# Mutations at the interface between a minibinder and a DUF4440 domain-containing protein

The starting design is a 65-residue minibinder that rests its strands and loops against a DUF4440 domain-containing protein from *Calidithermus*. All structures and binding outcomes described here are computed predictions, not measurements.

Target sequence: MSPKDAVLRAALERSAALVKGDREALERLLHPNFTYINAGGARMNLEEYLQTYVSLGDMRWEQQELDQVQIEFYGDTAVLTARLHDRATHQGRVFEAYFQTTQVYVHTPQGWRCVAAQTTQAPQE

Starting design: MKRVRRKLILRIGDKEYEVEVDVLVDPDDPDPDAPPPVGDDPDNPNNPLGFAFKKDGKWYVQYFA

Predicted starting complex, target first:
Amino acid sequence: MSPKDAVLRAALERSAALVKGDREALERLLHPNFTYINAGGARMNLEEYLQTYVSLGDMRWEQQELDQVQIEFYGDTAVLTARLHDRATHQGRVFEAYFQTTQVYVHTPQGWRCVAAQTTQAPQE
Amino acid sequence: MKRVRRKLILRIGDKEYEVEVDVLVDPDDPDPDAPPPVGDDPDNPNNPLGFAFKKDGKWYVQYFA
Repeated sequence: MSPKDAVLRAALERSAALVKGDREALERLLHPNFTYINAGGARMNLEEYLQTYVSLGDMRWEQQELDQVQIEFYGDTAVLTARLHDRATHQGRVFEAYFQTTQVYVHTPQGWRCVAAQTTQAPQE
Repeated sequence: MKRVRRKLILRIGDKEYEVEVDVLVDPDDPDPDAPPPVGDDPDNPNNPLGFAFKKDGKWYVQYFA
């Protein structure tokens, strides 16, 4: 498997784990030092991210799709950029939005793990 | 839609923060029962940053991940 295919797989599995609410999978796919900044500018570490988006249950993810994926390698670090198409529900109401994301992956003995990510709004198509 | 500034509660992990955010509301229904979108573009309410919702008598904001 090429390094590019391995990083792309890690990103797709991260999004799938979020949709499934699979905390254990996210803990394997994210680096222990993970830092996330959401579309509102809130910064959080790994535990805060997992509590906010998995444990609290205020939002049920239905979809997070990636397209326009670009990956650049700098030694054992990869910088991924992509467009996200997200769909989620809360109390039966559907919210759908597009984002641009930057995700930083590091190569570890356990595979490629996301160590940092930031999401910001993108125009709807 | 109309952009209205609201004080909402942002949760990060087990901590809560009061934040001021723009909420998009119908001018004819400025206090909707259903969760309104959070965003700053009244012309694009279907591409929000997140949404506002009520829980236990308090208003919260949830952003997408």

The binder's last two residues, Phe64 and Ala65, sit in a largely aromatic pocket that includes target Tyr53, Trp61, Asp86, Phe95 and Phe99. Its fourth strand lays Leu49 against target Gln121, and Phe51 and Phe53 against target His90. In the binder's loops, Pro35 meets target Arg93, and Asn47 reaches the target's C-terminal segment.

## The central strands and adjoining loops

The first design has tyrosine in place of Pro36, a third-strand binder residue that only grazes target Arg93. Introducing it greatly increases predicted affinity, and this design becomes the current lead. The tyrosine merely brushes target Phe95, but elsewhere binder Asp29 gains a salt bridge to target Arg93, and binder Pro35 meets target Gln91. The benefit may be indirect, with removal of a rigid proline letting the neighboring loop settle.

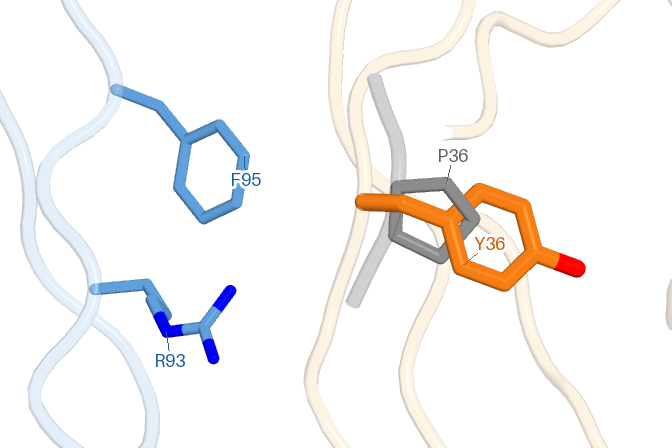
Tyrosine (orange) in place of binder Pro36 (gray), with target Arg93 and Phe95 in blue. Only one of the repeated predictions is pictured each time, with dashes for its possible hydrogen bonds; a bond that most other predictions lack is treated as absent in the text.

The next design combines asparagine in place of Asp33, a loop residue in faint contact with target Gln91, and phenylalanine in place of Leu49, which lies against target Gln121. If both mutations are made, the binder is predicted to bind worse. Each new residue keeps its predecessor's partner, so the contacts do not explain the loss.

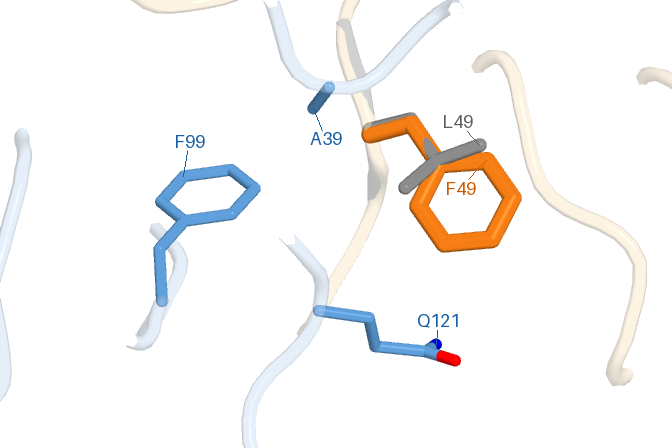
Phenylalanine in place of binder Leu49, with target Ala39, Phe99 and Gln121.

Tyrosine in place of Phe53 adds a hydroxyl to a binder ring that rests on target Asp58 and His90. This mutation leaves predicted affinity about as it is, and the current lead stays. The ring now lies against target Met59 and His90. Binder Arg11 loses its salt bridge to target Asp58 while binder Asp14 gains a backbone hydrogen bond to target Gln51, changes that may offset each other.

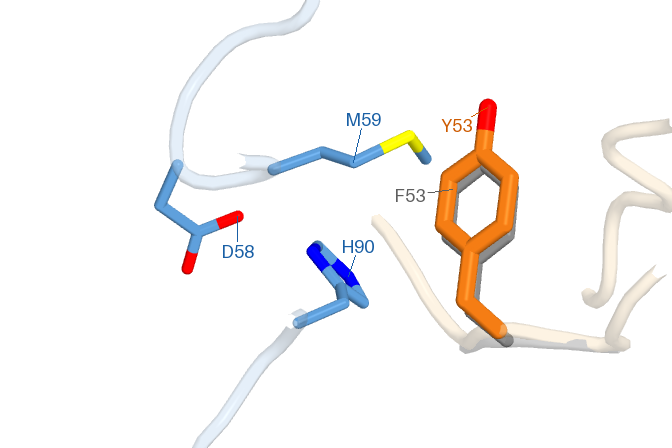
Tyrosine in place of binder Phe53, with target Asp58, Met59 and His90.

Aspartate in place of Asn47 alters a binder loop residue that hydrogen-bonds to target Tyr98, Gln121 and Ala122 and touches Ala97 and Gln124. With this mutation, the binder is expected to bind less tightly. Aspartate retains only the contacts with target Ala97 and Tyr98. A negative side chain that cannot donate hydrogen bonds is probably unwelcome so near the target's backbone carbonyls.

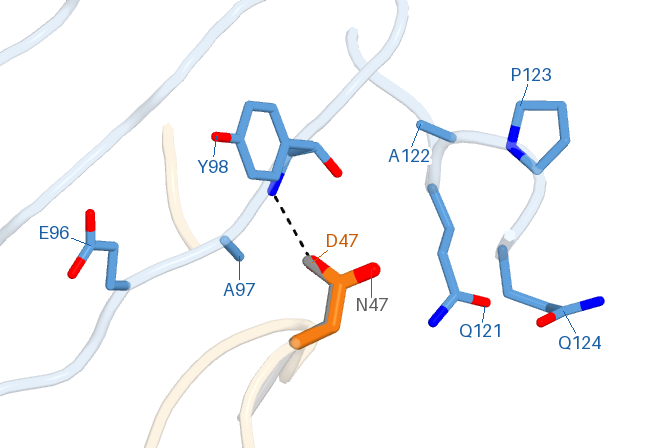
Aspartate in place of binder Asn47, with target Ala97, Tyr98, Gln121 and Ala122.

## The aromatic pocket and the fourth strand

One design pairs alanine in place of Leu10, which skims target Ala42 from the first strand, with aspartate in place of Phe64, which sits among target Met59, Trp61, Asp86, Phe95 and Phe99. If these mutations go ahead, the current lead is predicted to remain the better binder. Binder Ala10 has no lasting contact, and Asp64 lies close to the like charge of target Asp86. Repulsion in the pocket is a plausible cause, although the two mutations are not separated.

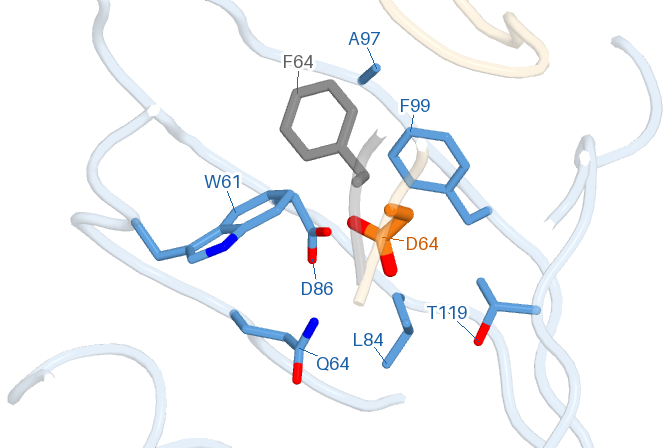
Aspartate in place of binder Phe64, with target Trp61, Asp86, Phe99 and Thr119.

On the fourth strand, isoleucine in place of Leu49 and leucine in place of Phe53 change the residues facing target Gln121 and target Asp58 and His90, respectively. Introducing the pair decreases predicted affinity. Binder Ile49 adds contacts with target Ala39 and Phe99, and binder Leu53 meets target Met59 and His90, but binder Phe51 parts from that histidine. Either mutation might disturb the strand's fit, despite the added contacts.

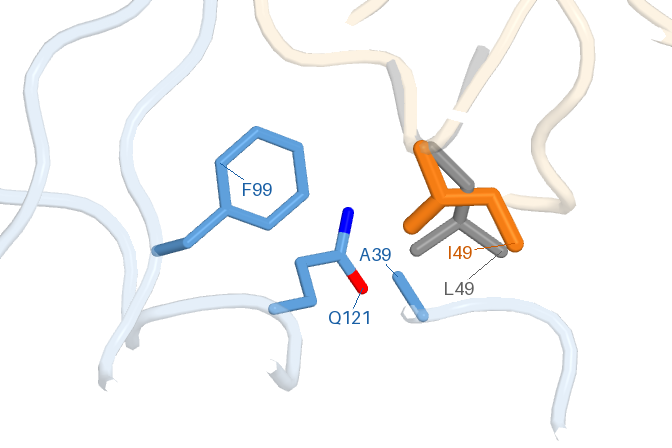
Isoleucine in place of binder Leu49, with target Ala39, Phe99 and Gln121.

Another design puts tryptophan in place of both Phe53, beside target Asp58 and His90, and Phe64, in the pocket. If both mutations are made, the binder is expected to bind far worse. Binder Trp53 additionally reaches target Gln91. Binder Trp64 extends to target Arg87 and Ala88, and its backbone hydrogen bond switches from target Tyr53 to Ala39. This suggests that the larger ring displaces the binder's tail, though either tryptophan could contribute.

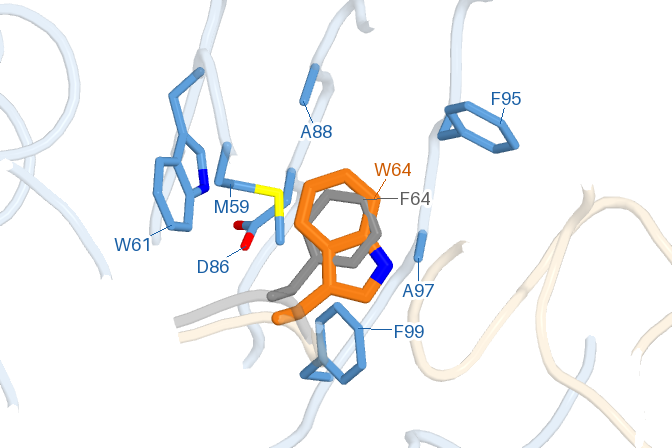
Tryptophan in place of binder Phe64, with target Trp61, Asp86, Ala88 and Phe95.

Tyrosine in place of Phe64 adds just a hydroxyl to the ring held among target Met59, Trp61 and Phe95. This mutation sharply weakens predicted affinity. The tyrosine hydrogen-bonds to the backbone of target Phe95 but no longer rests against Met59 or Trp61. Satisfying the hydroxyl apparently draws the ring away from more valuable nonpolar packing.

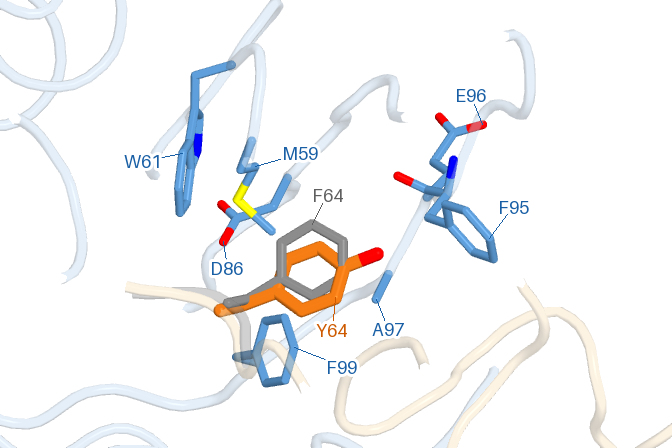
Tyrosine in place of binder Phe64, with target Met59, Trp61, Asp86 and Phe95.

Leucine in place of Ala65 enlarges the binder's last residue, which touches target Tyr53 and Trp61 and hydrogen-bonds through its backbone to target Tyr36. With leucine here, the binder is expected to bind much less tightly. The side chain reaches target Leu84, Asp86, Phe99 and Thr119, and the backbone trades target Tyr36 for Ala39. The alanine's niche seems too small for leucine, forcing the tail to rearrange.

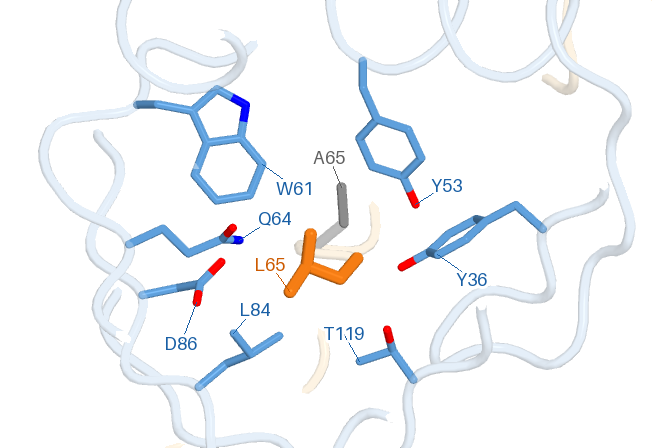
Leucine in place of binder Ala65, with target Tyr36, Tyr53, Trp61 and Leu84.

Tyrosine in place of Phe53 returns, now with glutamate in place of Lys55 on the same strand. The phenylalanine lies against target Asp58 and His90, while the lysine only just reaches Asp58. If both mutations go ahead, the current lead is predicted to be outperformed, and this design takes its place. Binder Tyr53 rests on target Met59 and His90, binder Phe51 gains target Trp61, and binder Glu55 has no stable partner. Because the tyrosine alone makes little difference, the gain appears to need the glutamate, though no direct contact explains why.

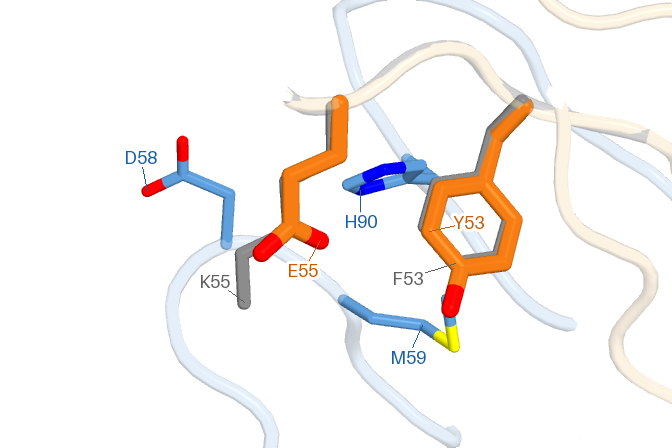
Tyrosine in place of binder Phe53 and glutamate in place of Lys55, with target Asp58, Met59 and His90.

Glutamate in place of Gln62 changes a fifth-strand binder residue that hydrogen-bonds to the backbone of target Thr52 and nestles against target Tyr53, Met59 and Trp61. Introducing it greatly decreases predicted affinity. Of those partners, only Met59 remains. Glutamate has nearly the same shape as glutamine, so the likely problem is placing a charge against a mostly nonpolar surface and a backbone carbonyl.

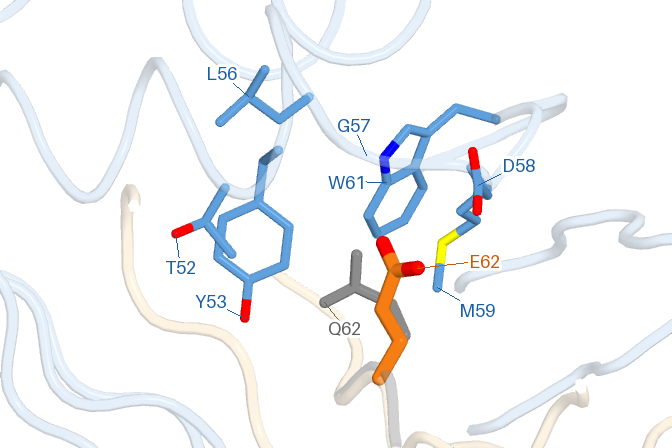
Glutamate in place of binder Gln62, with target Thr52, Tyr53, Met59 and Trp61.

The next design has glutamate in place of both Pro35, which lies against target His90, Gln91, Arg93 and Phe95, and Ala65, which now touches target Leu18 and Tyr53. If both mutations are made, the binder is predicted to bind far worse. Binder Glu35 hydrogen-bonds to target His90, but binder Asp29 loses its salt bridge to target Arg93. Binder Glu65 forms a salt bridge with target Arg14 yet also approaches target Asp86. Burying charge may cost more than the new bonds return, although neither mutation is tested alone.

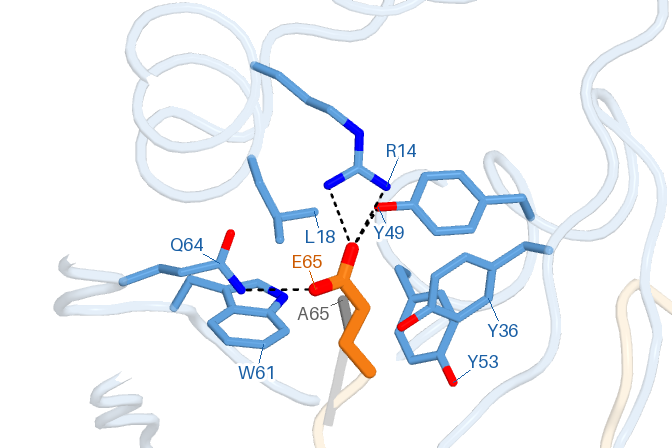
Glutamate in place of binder Ala65, with target Arg14, Tyr36, Tyr49 and Gln64.

## The fourth strand and the loops before it

Serine in place of Asp31, a loop residue at the fringe of target Arg93, comes with alanine in place of Leu49, beside target Gln121. The pair markedly weakens predicted affinity. Binder Ser31 makes no persistent contact, Ala49 still touches target Gln121, and binder Asp29 and Ala34 let go of target Arg93. A shifted loop, thinner packing from the alanine, or both could be responsible.

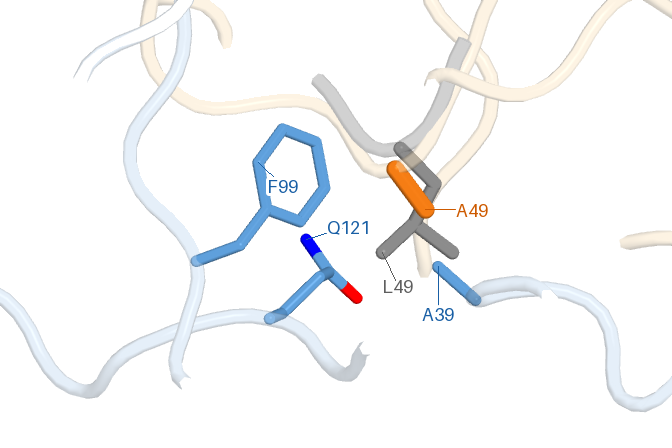
Alanine in place of binder Leu49, with target Ala39, Phe99 and Gln121.

Arginine in place of Phe51 replaces a binder ring surrounded by target Met59, Trp61, Ala88, His90 and Phe95. With this mutation, the binder is expected to bind much less tightly. The variant cannot be placed reliably on the target, so its contacts are unknown. Presumably a flexible, charged side chain is a poor substitute for a ring in this largely hydrophobic patch.

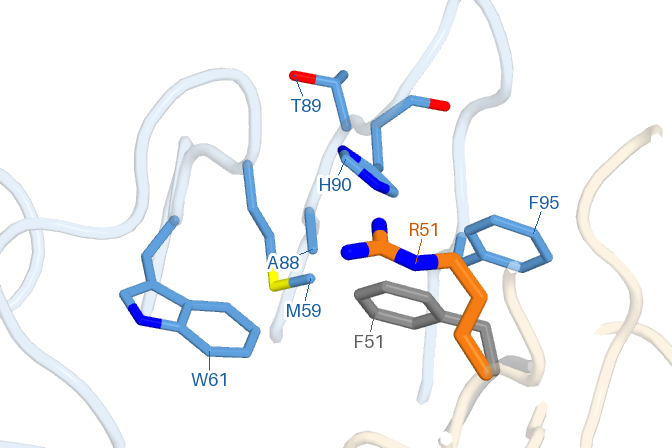
Arginine in place of binder Phe51, overlaid on the earlier design's pose, with target Met59, Trp61, His90 and Phe95.

Tyrosine in place of Asn47 revisits the binder loop residue that hydrogen-bonds to target Tyr98, Gln121 and Ala122. If this mutation goes ahead, the current lead is expected to stay the better binder. The ring leans on target Tyr98 and Gln124 without making those bonds, and its bulk may fit poorly so close to the target's backbone.

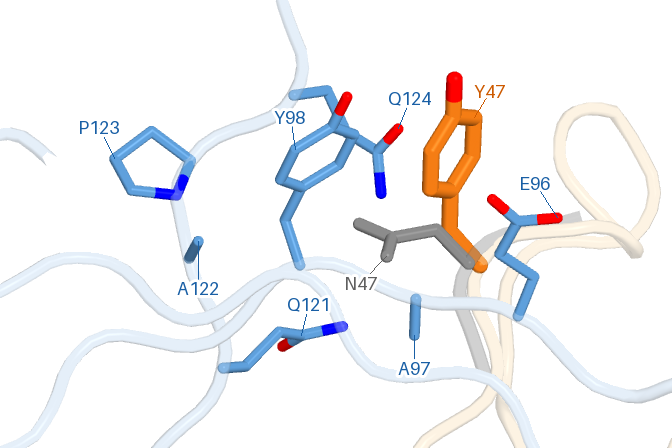
Tyrosine in place of binder Asn47, with target Tyr98, Gln121, Ala122 and Gln124.

Phenylalanine in place of Leu49, the neighbor of target Gln121, now appears alone. Introducing it decreases predicted affinity. The ring still meets Gln121, while binder Asn46 loses a backbone hydrogen bond to target Gln124. Leucine's shape seems to suit the site better, which may also account for the earlier result when this mutation accompanies binder Asn33.

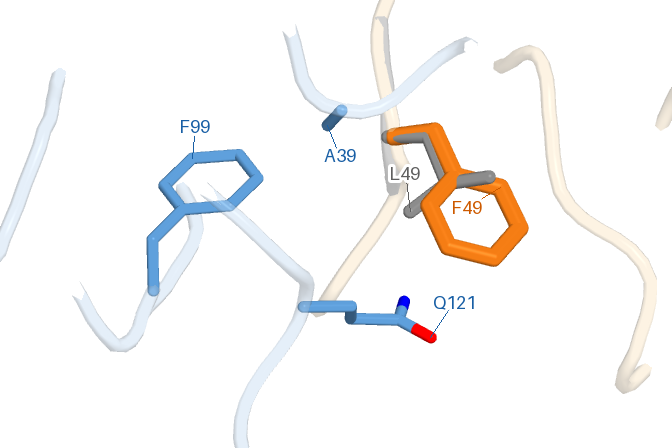
Phenylalanine in place of binder Leu49, with target Ala39, Phe99 and Gln121.

Glycine in place of Asn47 removes the binder side chain that bonds to the backbone of target Tyr98 and Ala122. If this mutation is made, the binder is predicted to bind about equally well, and the current lead is kept. Glycine makes only glancing contacts, but binder Asp41 gains a hydrogen bond to target Gln124, and binder Asn46 pairs its backbone with that of target Tyr98. A more flexible loop may compensate through these neighbors.

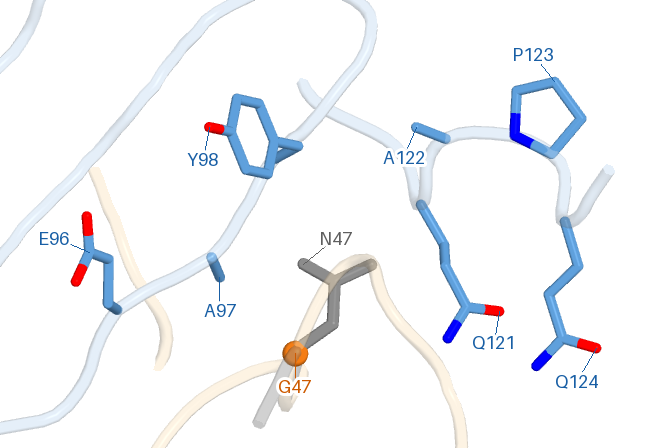
Glycine in place of binder Asn47, with target Glu96, Ala97, Tyr98, Gln121 and Gln124.

## The interface as a whole

The best design overall carries tyrosine in place of Pro36, tyrosine in place of Phe53 and glutamate in place of Lys55. It is predicted to bind far better than the starting design, and its interface is modelled with confidence.

Final design: MKRVRRKLILRIGDKEYEVEVDVLVDPDDPDPDAPYPVGDDPDNPNNPLGFAYKEDGKWYVQYFA

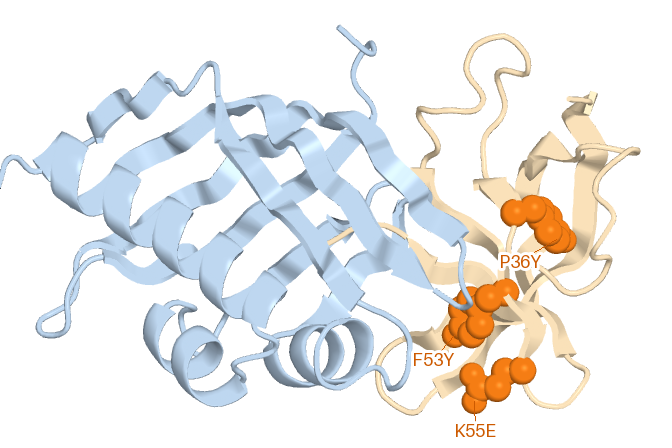
The final complex, with the target in pale blue, the binder in pale orange and the mutated side chains as orange spheres.

The predictions favor an interface carried by closely fitting, uncharged binder residues: Phe51 and Phe64 against target Trp61 and Phe95, Gln62 beside target Thr52, a small Ala65 at the terminus, and Leu49 against target Gln121. Binder position 47 accepts asparagine or glycine more readily than aspartate or tyrosine. The predicted gains come from the margins, through tyrosine at binder position 36 and glutamate at 55 together with tyrosine at 53.

The predictions disfavor charge at binder positions 51 and 62, a hydroxyl on the ring at 64, and extra bulk at 49 or 65. Designs with paired mutations also argue, less directly, against acidic residues at 64 or 65, near target Asp86, and against tryptophan at 64. In this pocket, preserving the fit appears to matter more than adding contacts.